# Refining a helical minibinder against a Bacillus DUF2691 protein

The target surface covered by this minibinder was a stretch of strands and loops, with aromatic and aliphatic side chains lying among many acidic ones. The target was a DUF2691 domain-containing protein from Bacillus, possibly a single domain of it, and the 94-residue binder met it mainly through its first and fifth helices.

Target sequence: MIRGMTFEIPNEYGRFLFEILLALKASSFEWMIAGEEGYFIENGELGRELFPENKMVMAGGDLMLYLSPYTCYLIFADLKAFPKGKAADDIRTYKDFLKSDCQIAILIVDSSYTAVYCKDRERTERLYRFCRERFSNAEYIKDENDRNELAVW

Starting binder: MDLKLITTLFRLLRQIVRKIMLDESDEEVLVGDISNFSDNPDENALINKYLSEETKEEIAEVLNEFKKSGDDSLSSPQATMRKVRKIFRKAIFQ

All structures and binding changes here were computed from modelled interfaces, not measured. Each step tested a swap on the current lead, the best design up to that point.

## 1. L to S at position 3

Swapping L to S at position 3 sharply reduced predicted binding. In the binder's first helix, L3 had rested against target N11, E12, Y13 and Y73, with a backbone hydrogen bond to Y73. Serine touched only the tyrosines, and its new hydrogen bond to Y13 apparently could not replace the lost coverage.

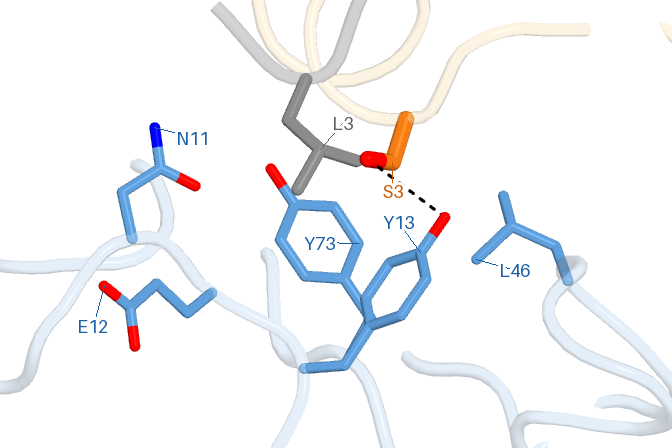
L to S at position 3 near target N11, E12, Y13 and Y73, with the old side chain gray, the new one orange and target residues blue. Each close-up shows one of several predicted models, with close polar atoms joined by dashes; the text goes by what most predictions agree on, which may be fewer bonds.

## 2. L to W at position 3

With L to W at position 3, the design scored below the current lead. Tryptophan kept most of leucine's contacts but missed target N11. Binder T7 also lost its hydrogen bond to N11, and binder R18 its bond to the backbone of target W153, suggesting that the rigid ring disturbed the helix's seating.

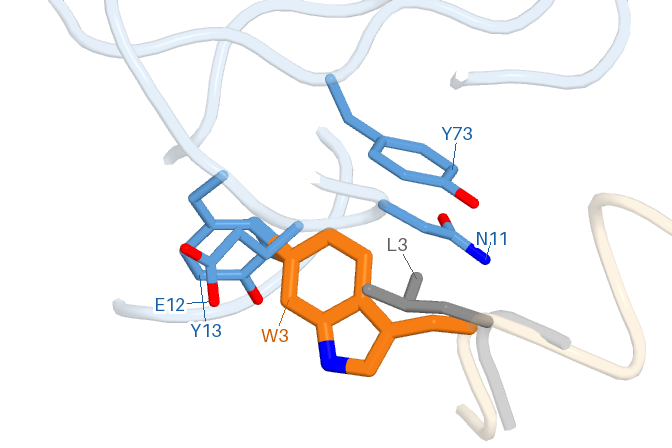
L to W at position 3, with target N11, E12, Y13 and Y73.

## 3. F to A at position 93

F to A at position 93 was predicted to be harmful. From a loop at the binder's end, F93 had leaned on target Y39 and L46, whereas alanine made no lasting contact. Binder R89 moved against Y39, but this seemingly did not make up for the missing hydrophobic ring.

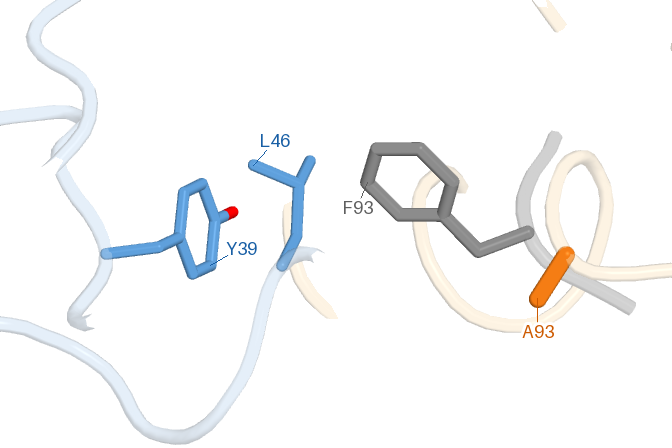
F to A at position 93, with target Y39 and L46.

## 4. L to A at position 3

The calculation strongly disfavored L to A at position 3. Of leucine's target partners, alanine retained only Y73, and binder T7 again lost its bond to target N11, although binder I6 reached target L46. Together with serine, this suggested that short side chains left the site underfilled, whether polar or not.

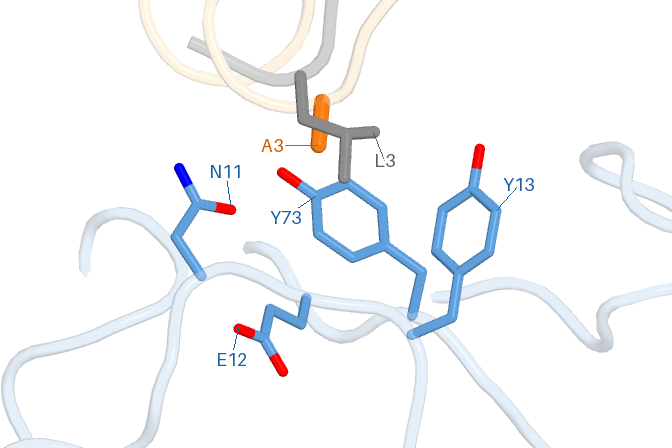
L to A at position 3, with target N11, E12, Y13 and Y73.

## 5. F to M at position 10

Changing F to M at position 10 was expected to hurt badly. Methionine touched the same target residues from the first helix as phenylalanine had: E37, I75 and F76. Binder R85 lost its salt bridge to E37, while binder R82 gained one to target E49. The contacts hardly explained so large a drop, though a flexible chain may have fitted less snugly than a flat ring.

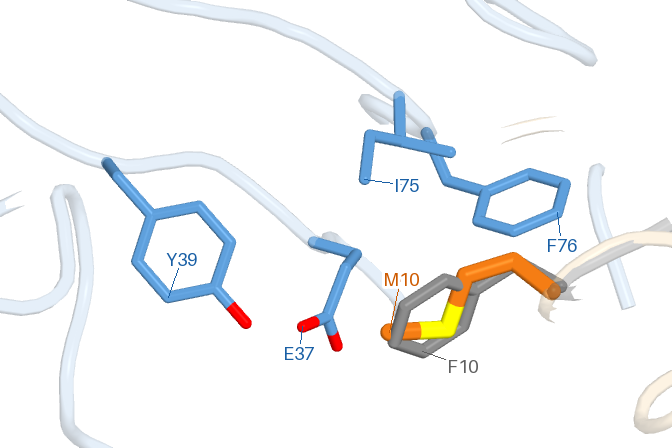
F to M at position 10, with target E37, Y39, I75 and F76.

## 6. F to W at position 93

Predicted binding was essentially unchanged by F to W at position 93. Tryptophan covered target Y39 and L46 as phenylalanine had, so this spot appeared to accept either aromatic. Binder R82 added polar links to target E49 and N54 without a clear benefit, and F93 stayed.

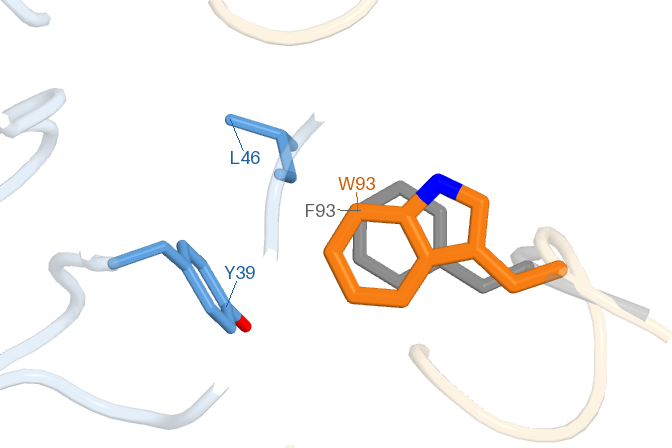
F to W at position 93, with target Y39 and L46.

## 7. R to W at position 89

R to W at position 89 scored below the current lead. From the binder's fifth helix, arginine had formed salt bridges with target E37 and E49. Tryptophan instead lay against target Y39 and hydrogen-bonded to it. Binder R82 and K86 took up pairing with E49, yet the acidic patch seemed better served by a positive charge at 89.

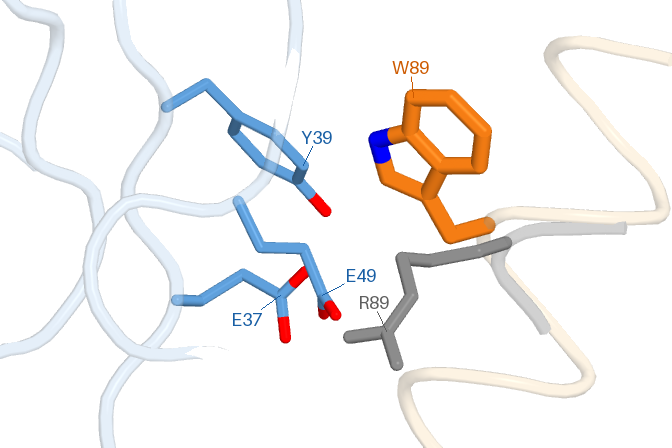
R to W at position 89, with target E37, Y39 and E49.

## 8. F to E at position 10

Predicted binding fell steeply with F to E at position 10. Glutamate still touched target I75, but left F76 and put a negative charge beside E37. Binder L3 and R14 also lost backbone-mediated hydrogen bonds, although R14 gained a salt bridge to target D110. Repulsion probably compounded the loss of the ring.

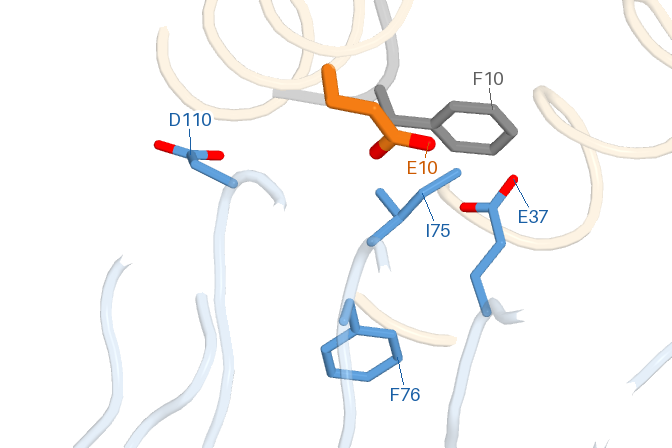
F to E at position 10, with target E37, I75, F76 and D110.

## 9. Q to R at position 78

Q to R at position 78 improved predicted binding. In the fifth helix, glutamine had lain against target W153, whereas arginine reached target A34 and formed a salt bridge with target D89. Binder R82 also paired with target E49, while binder R14, R18 and M21 gave up some contact with W153. A long positive side chain plausibly suited these acidic surroundings, and this design became the current lead.

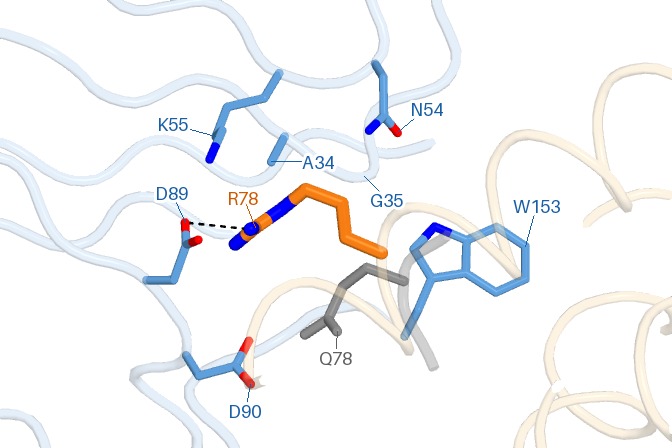
Q to R at position 78, with target A34, D89, D90 and W153.

## 10. P to K at position 77

The calculation favored P to K at position 77. In the current lead, this fifth-helix proline no longer held a consistent target contact. Lysine settled against target W153, and binder R18 returned to that ring, although binder R78 lost target D89 and binder F93 lost target Y39. Better coverage of the tryptophan may have accounted for the gain, as might removing proline from a helix. The current lead now carried K77 and R78.

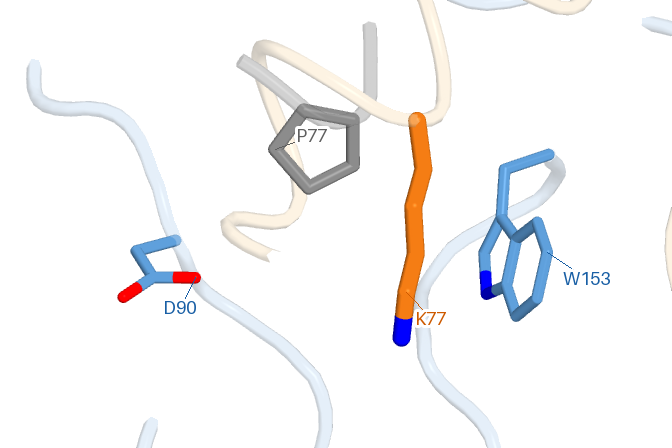
P to K at position 77, with target D90 and W153.

## 11. F to V at position 10

With F to V at position 10, the design scored far below the current lead. Valine still met target E37, I75 and F76, but binder R89 lost its salt bridge to E37. As with methionine, keeping the same neighbors was not enough, which pointed to the size and shape of phenylalanine's ring.

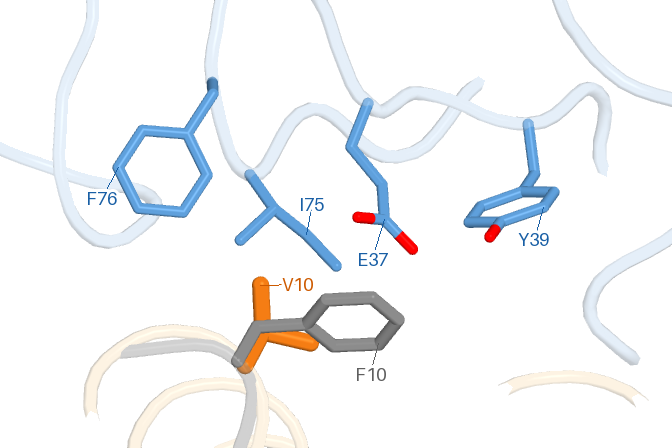
F to V at position 10, with target E37, Y39, I75 and F76.

## 12. L to K at position 3

L to K at position 3 was predicted to be harmless. Lysine preserved all of leucine's contacts, including target N11, and added a salt bridge to target E12. Its long hydrocarbon stem probably stood in for leucine, with a reach that serine and alanine lacked and without tryptophan's bulk. With no clear gain, L3 remained.

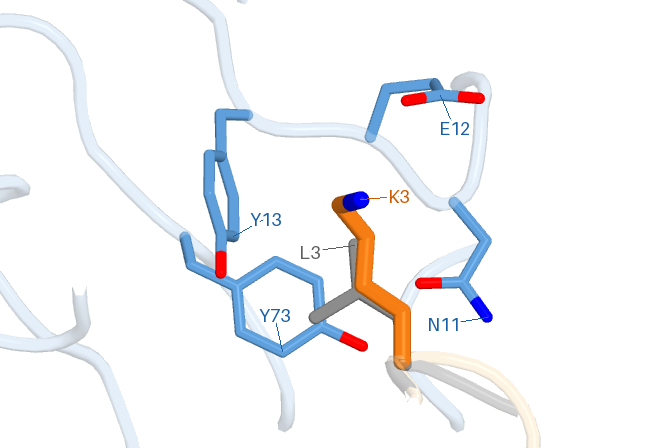
L to K at position 3, with target N11, E12, Y13 and Y73.

## 13. R to E at position 11

Swapping R to E at position 11 was expected to hurt. This first-helix arginine had rested against target D110, and glutamate placed a negative charge near that aspartate. Repulsion was the likely cause, even though the arginine had formed no salt bridge there.

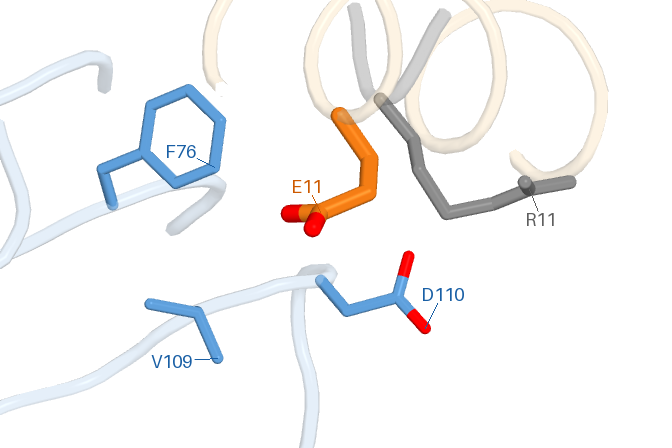
R to E at position 11, with target F76, V109 and D110.

## 14. R to Y at position 18

Predicted binding was reduced by R to Y at position 18. Farther along the first helix, arginine had lain against target W153 and hydrogen-bonded to its backbone. Tyrosine found no persistent partner, and the restored salt bridge between binder R78 and target D89 apparently did not compensate.

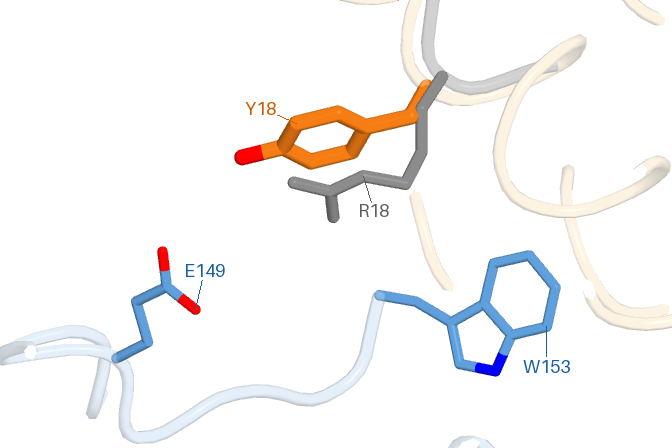
R to Y at position 18, with target E149 and W153.

## 15. R to K at position 78

R to K at position 78 scored about level with the current lead. By now, arginine was touching target A34, pairing with target D78 near the similarly charged K80, and bonding to the V152 backbone. Lysine kept A34 but turned to target M56 and the I33 backbone. Either long, positive side chain seemed workable, and R78 was retained.

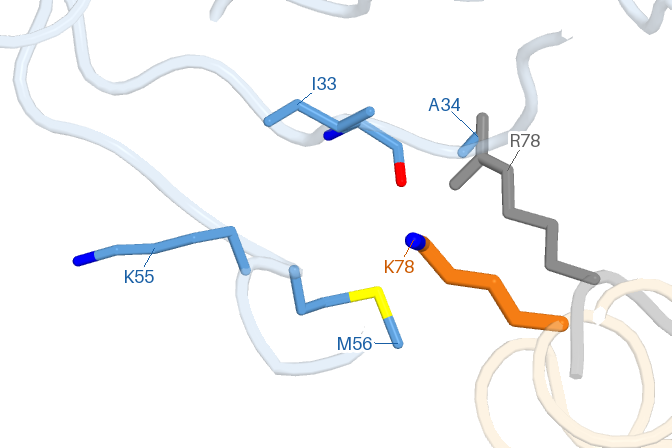
R to K at position 78, with the old binder laid onto the new pose and target I33, A34, K55 and M56.

## 16. K to H at position 77

The calculation was largely indifferent to K to H at position 77. Histidine left target W153 and only grazed target R92. Binder R18 also slipped off the W153 ring, while binder R78 regained target D89. This suggested that the earlier gain owed more to replacing proline than to lysine's particular contact, though the new contacts could have offset the losses. K77 stayed.

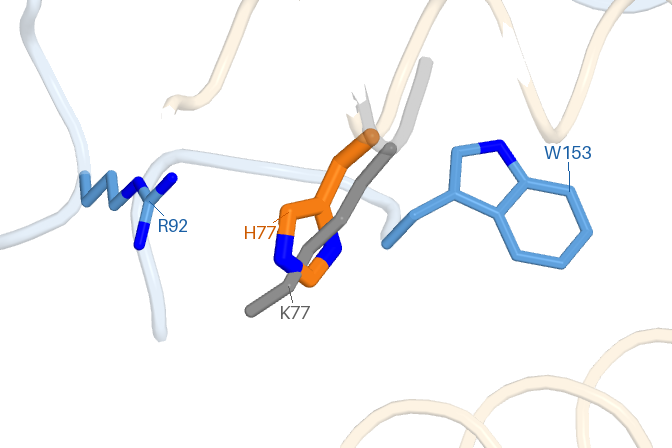
K to H at position 77, with target R92 and W153.

## What the predictions favored

The best design came from step 10, combining Q to R at position 78 with P to K at position 77. It scored far above the start, and its interface was predicted with confidence.

Final binder: MDLKLITTLFRLLRQIVRKIMLDESDEEVLVGDISNFSDNPDENALINKYLSEETKEEIAEVLNEFKKSGDDSLSSKRATMRKVRKIFRKAIFQ

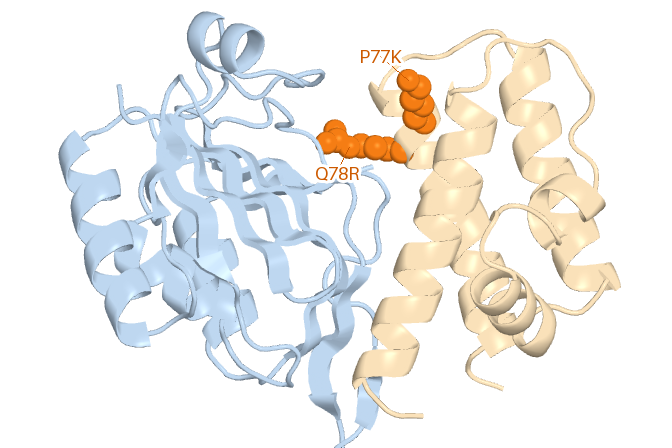
The final complex, with the target pale blue, the binder pale orange and side chains changed from the start as orange spheres.

On the binder's first helix, the predictions favored phenylalanine at 10 against target I75 and F76, and leucine or lysine at 3 spanning target N11, E12, Y13 and Y73. Arginine was preferred at 11 beside target D110, and at 18 against target W153. Binder T7, R14, R82 and R85 also contacted the target but were never varied.

On the fifth helix, the calculation favored lysine or histidine over proline at 77, arginine or lysine at 78, and arginine at 89 facing target E37 and E49. Position 93 suited an aromatic near target L46.

The changes predicted to weaken binding, and so best avoided, were a tiny or very bulky residue at 3, any tested replacement of F10, alanine at 93, aromatics in place of R18 or R89, and negative charges beside the target's acidic side chains.